Biochemist: Which surface does this nanobody cover on its target, a flavodoxin-like domain-containing protein from the Asgard group?

Target: MKVAVVYESTRGRTKAMAEAIYESVISTGAECVIFDAREFPGIDDICALALGSSTRMKRTLPMVKRLLSELPALNGLPAAAFGSYGWSGEAPDEIADRLKDLGASLIEGKPIKAKDYPSDSILDECRALGTKLASRCQ

Starting binder: EVQLVESGGGLVQPGGSLTLSCAASGFTEIILLMAWYRQAPGKKRELVAGVTYSGYTNYMDSVKGRFTISRDNAKNSVYLQMNSLRAEDTAVYYCAAVVGRYRNIRYWGQGTLVTVSS

Predicted structure:
């Protein structure tokens, strides 16, 4: 089973956060896959999920919204939300709320958010999240 | 044809040092992770250290501060500097390489023996 990192990004900022999570997971020797949300095949054979979106016009980006509407009950699946923003960061909160409603077990108390391009400190938070997610696939 | 060739194993006294090297050849895509695993008799193979293409490292707790992993992306080579060696470090050490963002395809070397003994 593998950790999945799934994201939608417009300017590469949320993608940078996703890459940091991904890189941390693989550094542990755990299996990890990374997808743009429109290409994600589903949660079969997934032991943890990180789902991220940039915030645009105070909303989650369309492909992550569609993915969330199509997900089955998550039955305690370890999960976390993340994303970048320019003005306000509603998308990661919306994602976390929806994952919880679907029955996911949220790993972090709050989503990881980056104003504009993620700082080194924010990327380190993303890497710490990756290590936590990897521990759930053991 | 993909190959991982380890070198640098041998017999060393407690407190001594060794450098393990692994050269990867035949890979047509970026190697996402280069790592060292080890397996002692009667034990499961375990990750010792890993380093990603961007240089992010991870170490097992028992080797932190004693072992240093590094890689040379131009040569597709990974190195493990092992200092302050202990009897419990005795194992066969395996080089591993991971490729494929959608599928984590893992390749293994044949292993190199490290013996720490008086």
């Amino acid at each position: 089973m593998k950790v999945a990192v799934v994201y939608e990004s417009t300017r590469g900022r949320t993608k940078a956060m996703a890459e940091a999570i991904y890189e941390s997971v693989i550094s542990t020797g755990a299996e990890c896959v990374i997808f743009d949300a429109r290409e994600f095949p589903g949660i079969d054979d997934i032991c943890a999920l990180a789902l991220g979106s940039s915030t645009r016009m105070k909303r989650t980006l369309p492909m992550v919204k569609r993915l969330l509407s199509e997900l089955p009950a998550l039955n305690g699946l370890p999960a976390a939300a993340f994303g970048s923003y320019g003005w306000s960061g509603e998308a990661p909160d919306e994602i976390a709320d929806r994952l919880k409603d679907l029955g996911a077990s949220l790993i972090e108390g709050k989503p990881i958010k980056a104003k504009d391009y993620p700082s080194d400190s924010i990327l380190d938070e993303c890497r710490a999240l990756g290590t936590k997610l990897a521990s759930r696939c053991q | 044809e993909v190959q991982l060739v380890e070198s640098g194993g041998g017999l060393v006294q407690p407190g001594g040092s060794l450098t393990l090297s692994c050269a990867a050849s035949g890979f047509t895509e970026i190697i996402l992770l280069m790592a060292w695993y080890r397996q002692a008799p009667g034990k499961k193979r375990e990750l010792v250290a890993g380093v990603t293409y961007s240089g992010y490292t991870n170490y097992m707790d028992s080797v932190k501060g004693r072992f240093t992993i590094s890689r040379d992306n131009a040569k597709n080579s990974v190195y493990l500097q092992m200092n302050s060696l202990r009897a419990e470090d005795t194992a066969v050490y395996y080089c591993a390489a991971v490729v494929g963002r959608y599928r984590n395809i893992r390749y293994w070397g044949q292993g190199t023996l490290v013996t720490v003994s008086s």

Structural biologist: Mainly the target helix spanning Glu19 to Thr28, the following loop and the strand from Cys32 to Phe35. Numbering is sequential along each chain, with no antibody scheme. All the structures and binding effects here are computed, not measured.

Biochemist: What does p.Leu33Met do in the binder's CDR1?

Structural biologist: The modelled interaction gets much weaker. Leu33 rests against target Ile26, whereas the mutant has no reliably predicted binding position. Methionine is also hydrophobic, so leucine's branched shape may matter. The starting design remains the incumbent, our best so far.

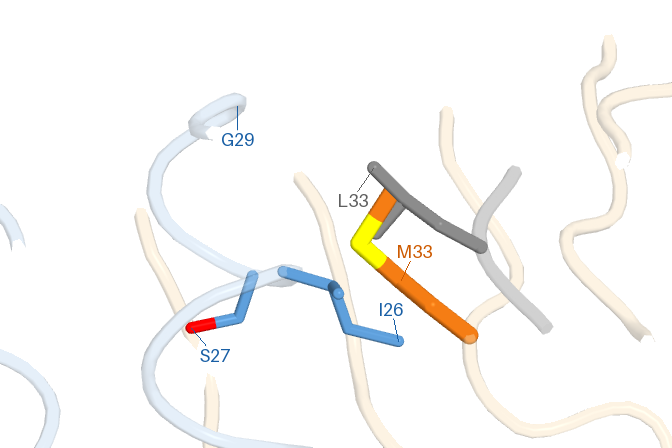
The p.Leu33Met site, with the old side chain gray, the new one orange, and target Ile26, Ser27 and Gly29 blue. These views use one predicted model apiece and draw its polar contacts as dashes; only those that persist from model to model count as bonds in the text.

Biochemist: And p.Arg101Gly, in CDR3?

Structural biologist: The modelled interface deteriorates sharply. Arg101 forms a salt bridge with target Glu19, and the glycine mutant cannot be placed with confidence. Losing the charge and loosening the loop could both contribute.

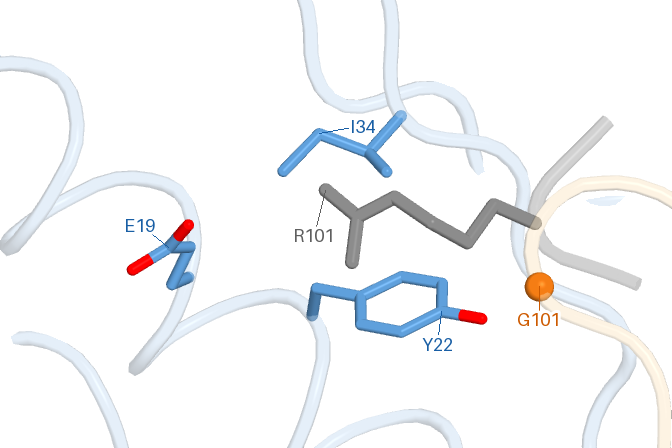
The p.Arg101Gly site beside target Glu19, Tyr22 and Ile34.

Biochemist: How about p.Gly50Asp + p.Tyr56His in CDR2?

Structural biologist: Together they make the modelled interaction far weaker. Gly50 only grazes target Ser27, while Tyr56 lies against target Glu23, Ser24, Ser27 and Arg127. The mutant's placement is uncertain. Aspartate may crowd a charge into a tight space, and histidine offers less surface, but the pair doesn't separate these effects.

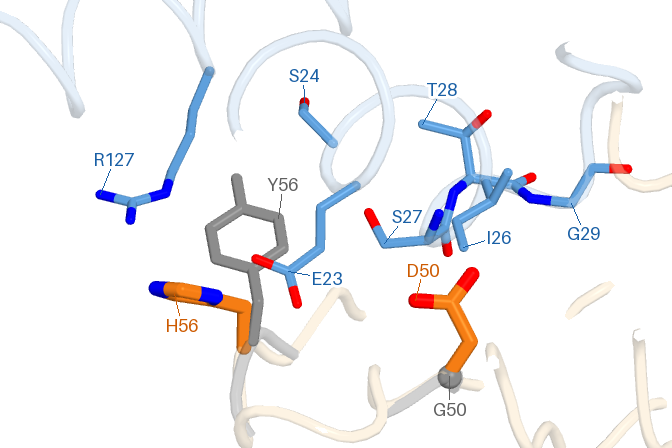
The p.Gly50Asp + p.Tyr56His mutant overlaid on the incumbent's pose, near target Glu23, Ser24, Ser27 and Arg127.

Biochemist: What happens with p.Leu32Ala in CDR1?

Structural biologist: The modelled interface improves, and this mutant becomes the incumbent. Both side chains merely brush target Tyr22 and Ile26. Elsewhere, binder Arg101 gains a backbone-to-backbone hydrogen bond with target Ile34, while binder Thr52 and Tyr56 lose their packing against target Ser27 and Glu23, respectively. Perhaps the smaller residue lets CDR3 settle against the strand.

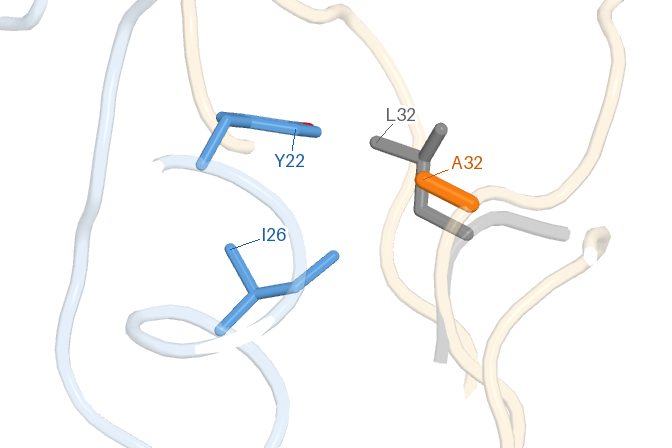
The p.Leu32Ala site with target Tyr22 and Ile26.

Biochemist: What about p.Arg101Phe?

Structural biologist: It gives a much weaker modelled interaction. Arg101 now packs against target Ile34, besides bonding to its backbone and pairing with Glu19. No dependable pose emerges with phenylalanine. A ring could supply packing but no salt bridge, which suggests that bulk alone is insufficient.

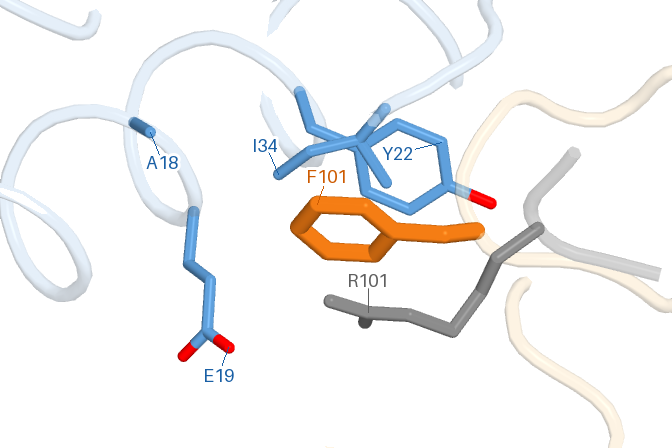
The p.Arg101Phe mutant superimposed on the incumbent's pose, near target Glu19, Tyr22 and Ile34.

Biochemist: And p.Ser54Asn + p.Asn58His in CDR2?

Structural biologist: The modelled interface deteriorates greatly. Ser54 hydrogen-bonds to target Glu23, while Asn58 touches target Ser27 and bonds to its backbone. How the mutant sits is unclear. Both replacements are polar but larger, so either might spoil the hydrogen-bond geometry.

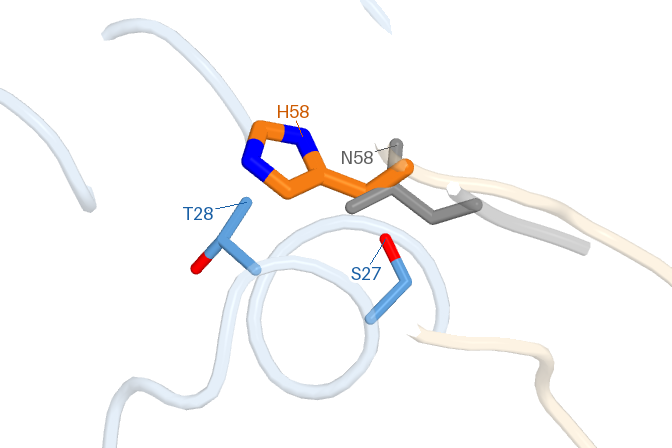
The p.Asn58His mutation beside target Ser27 and Thr28.

Biochemist: How does p.Ala32Tyr + p.Arg101Ser fare?

Structural biologist: The modelled interaction becomes far weaker, without a trustworthy pose. Serine cannot reproduce arginine's salt bridge to target Glu19, and tyrosine adds bulk where alanine just skims target Tyr22 and Ile26. Either could be responsible.

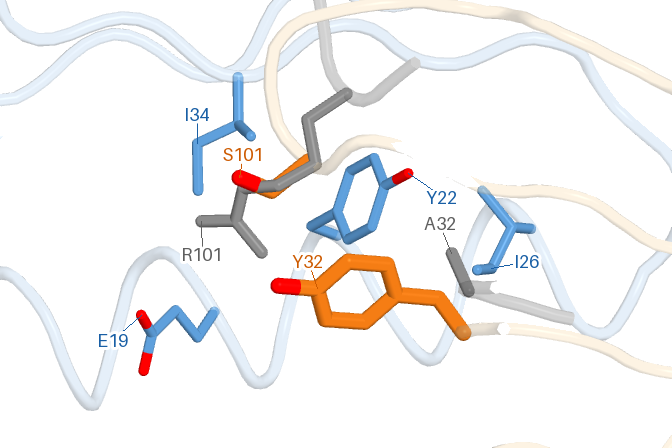
The p.Ala32Tyr + p.Arg101Ser sites with target Glu19, Tyr22, Ile26 and Ile34.

Biochemist: What does p.Thr52Lys do in CDR2?

Structural biologist: The modelled interface deteriorates severely. Thr52 sits against target Glu23 and Ile26, while the mutant has no convincing placement. Lysine might seem a natural partner for glutamate, but its long, charged side chain probably doesn't fit so close to the helix.

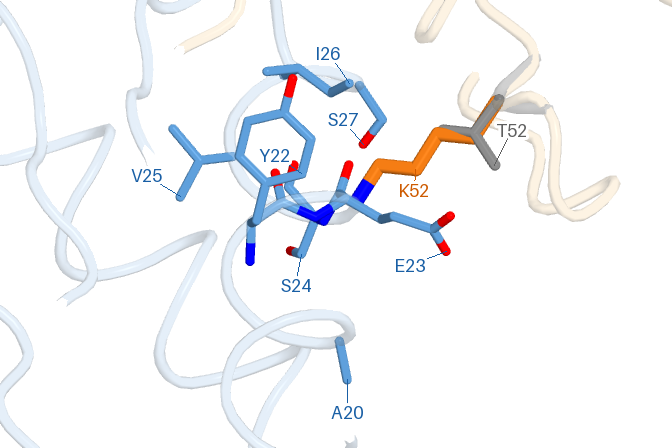
The p.Thr52Lys mutant overlaid on the incumbent's pose, near target Glu23, Ile26 and Ser27.

Biochemist: And p.Arg101Thr + p.Arg106Ser in CDR3?

Structural biologist: That pair leaves the modelled interaction much weaker. In the incumbent, Arg101 engages target Glu19 and Ile34, and Arg106 hydrogen-bonds to the backbone of target Gly29. The mutant's contacts can't be assigned reliably. Losing Arg101 may be explanation enough, so the importance of Arg106 stays open.

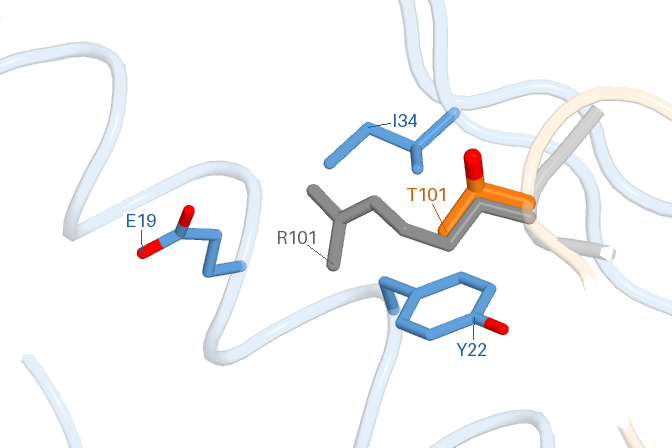
The p.Arg101Thr mutation near target Glu19, Tyr22 and Ile34.

Biochemist: What about p.Leu33Glu + p.Asn58Trp?

Structural biologist: The modelled interface deteriorates badly, and the pose is uncertain. Glutamate puts a charge where leucine meets hydrophobic target Ile26, and bulky tryptophan replaces the asparagine bonded to target Ser27. Both look unfavorable, though neither is isolated here.

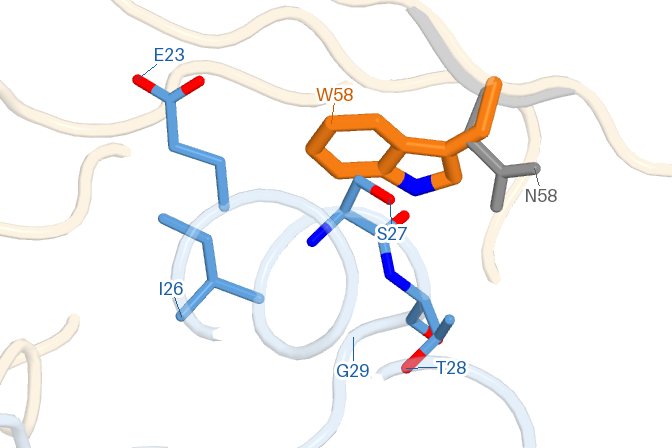
The p.Asn58Trp mutation, laid onto the incumbent's pose, near target Ile26, Ser27 and Thr28.

Biochemist: How about p.Asn104Tyr in CDR3?

Structural biologist: The modelled interaction gets stronger, so this joins p.Leu32Ala in the incumbent. Asn104 touches target Glu31 and hydrogen-bonds to the Cys32 backbone. Tyrosine gives up that bond but spreads across target Ile26, Ala30 and Glu31. The broader packing plausibly outweighs the loss.

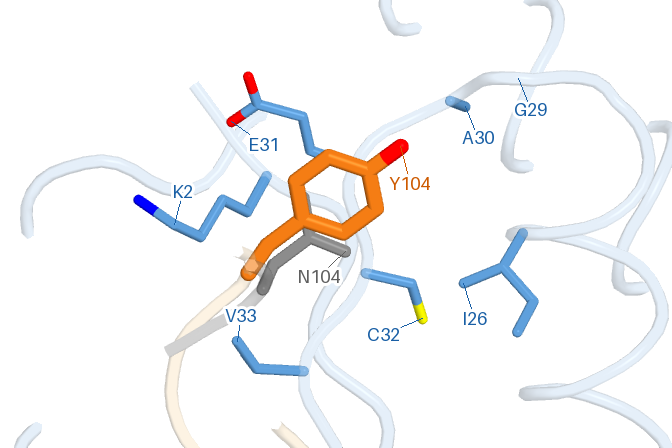
The p.Asn104Tyr site with target Ile26, Ala30, Glu31 and Cys32.

Biochemist: And p.Thr52Val + p.Tyr104Pro?

Structural biologist: The modelled interface improves, and both mutations pass into the incumbent. Valine, similar in size to threonine but nonpolar, keeps the contacts with target Glu23 and Ile26 and adds Ser27. Proline trades tyrosine's contacts for packing against target Val33, and may stiffen CDR3. Neither mutation can be credited separately.

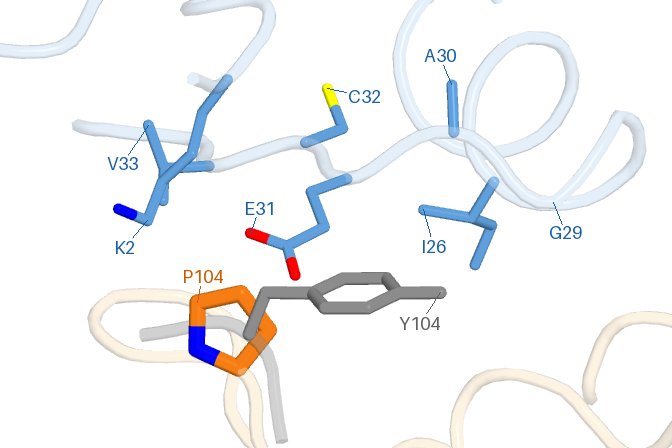
The p.Tyr104Pro mutation near target Ile26, Ala30, Glu31 and Val33.

Biochemist: What does p.Tyr56His do by itself?

Structural biologist: It makes the modelled interaction weaker. Tyrosine lies against target Ser24, Ser27 and Arg127, whereas histidine hardly reaches those residues or Glu23. The larger ring seems to cover this patch better, and the incumbent keeps it.

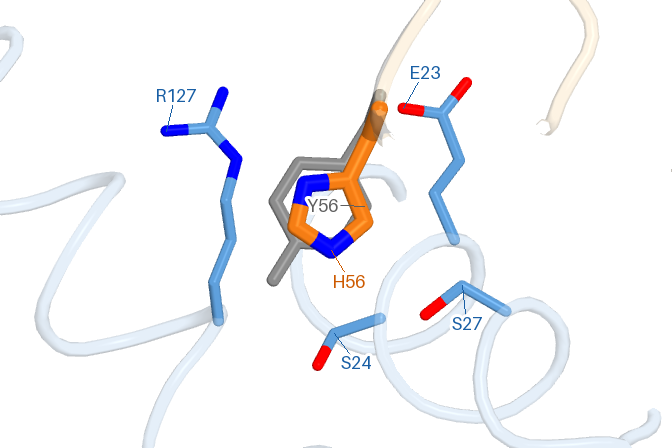
The p.Tyr56His site with target Glu23, Ser24, Ser27 and Arg127.

Biochemist: What happens with p.Leu33Val?

Structural biologist: The modelled interface deteriorates sharply. Valine still contacts target Ile26, as leucine does, so the contacts don't explain the loss. The shorter side chain may fill the space less well.

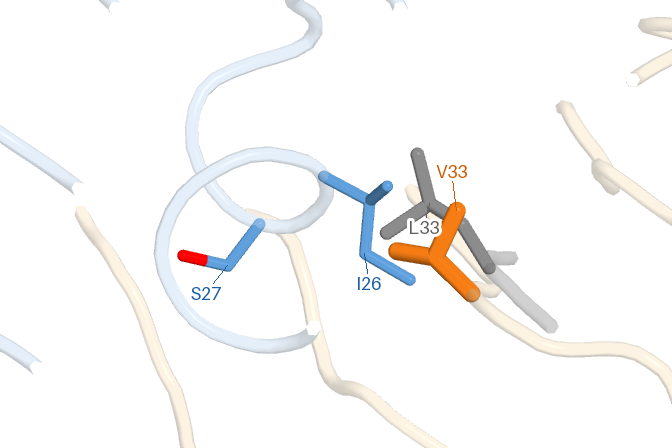
The p.Leu33Val site beside target Ile26 and Ser27.

Biochemist: And p.Leu33His?

Structural biologist: The modelled interaction is far weaker than the incumbent's. Histidine keeps the packing against target Ile26 and adds a hydrogen bond to its backbone, but binder Asn58 loses its bond to the backbone of target Ser27. A polar ring here may disturb the neighboring fit by more than its new bond repays.

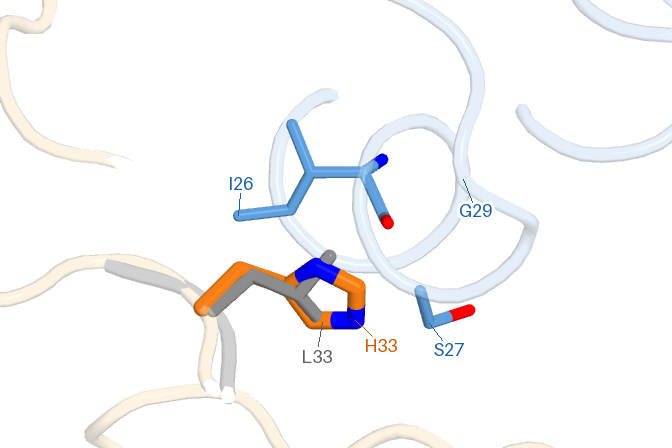
The p.Leu33His site with target Ile26, Ser27 and Gly29.

Biochemist: Which design comes out best overall?

Structural biologist: The one carrying p.Leu32Ala + p.Thr52Val + p.Asn104Pro, whose modelled interaction is much stronger than the starting design's, with a confidently predicted interface.

Final binder: EVQLVESGGGLVQPGGSLTLSCAASGFTEIIALMAWYRQAPGKKRELVAGVVYSGYTNYMDSVKGRFTISRDNAKNSVYLQMNSLRAEDTAVYYCAAVVGRYRPIRYWGQGTLVTVSS

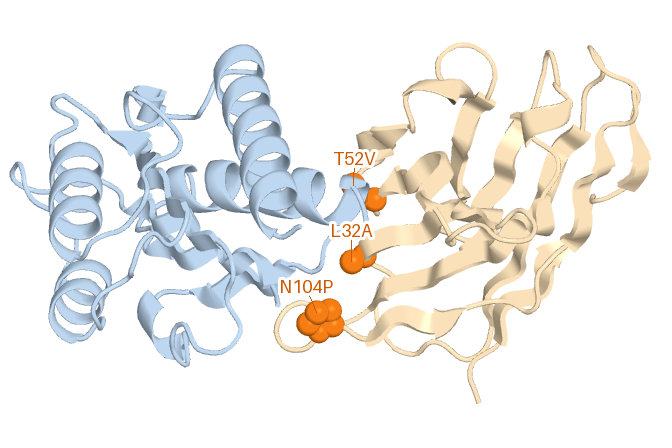
The whole final complex, with the target pale blue, the binder pale orange and the side chains that differ from the start as orange spheres.

Biochemist: So what does this target want from a binder?

Structural biologist: The predictions favor closely fitted packing along the target helix: binder Leu33 on Ile26, a compact residue such as valine at binder position 52, and binder Tyr56 across Ser24, Ser27 and Arg127. They also favor arginine at binder position 101, linking target Glu19 to the strand at Ile34. Small alanine suits binder position 32, and position 104 accepts packing side chains, either tyrosine or, alongside Val52, proline.

The binder's Ser54, Asn58 and Arg106 supply hydrogen bonds that seem worth keeping, though each is changed only in a pair. Its unchanged Leu47 and Tyr102 extend the interface, the first to target Thr28 and the second to target Ile34, Phe35 and Glu39.

The predictions argue against losing Arg101, putting lysine at 52, shrinking Tyr56 to histidine, or replacing Leu33, even with hydrophobic methionine or valine.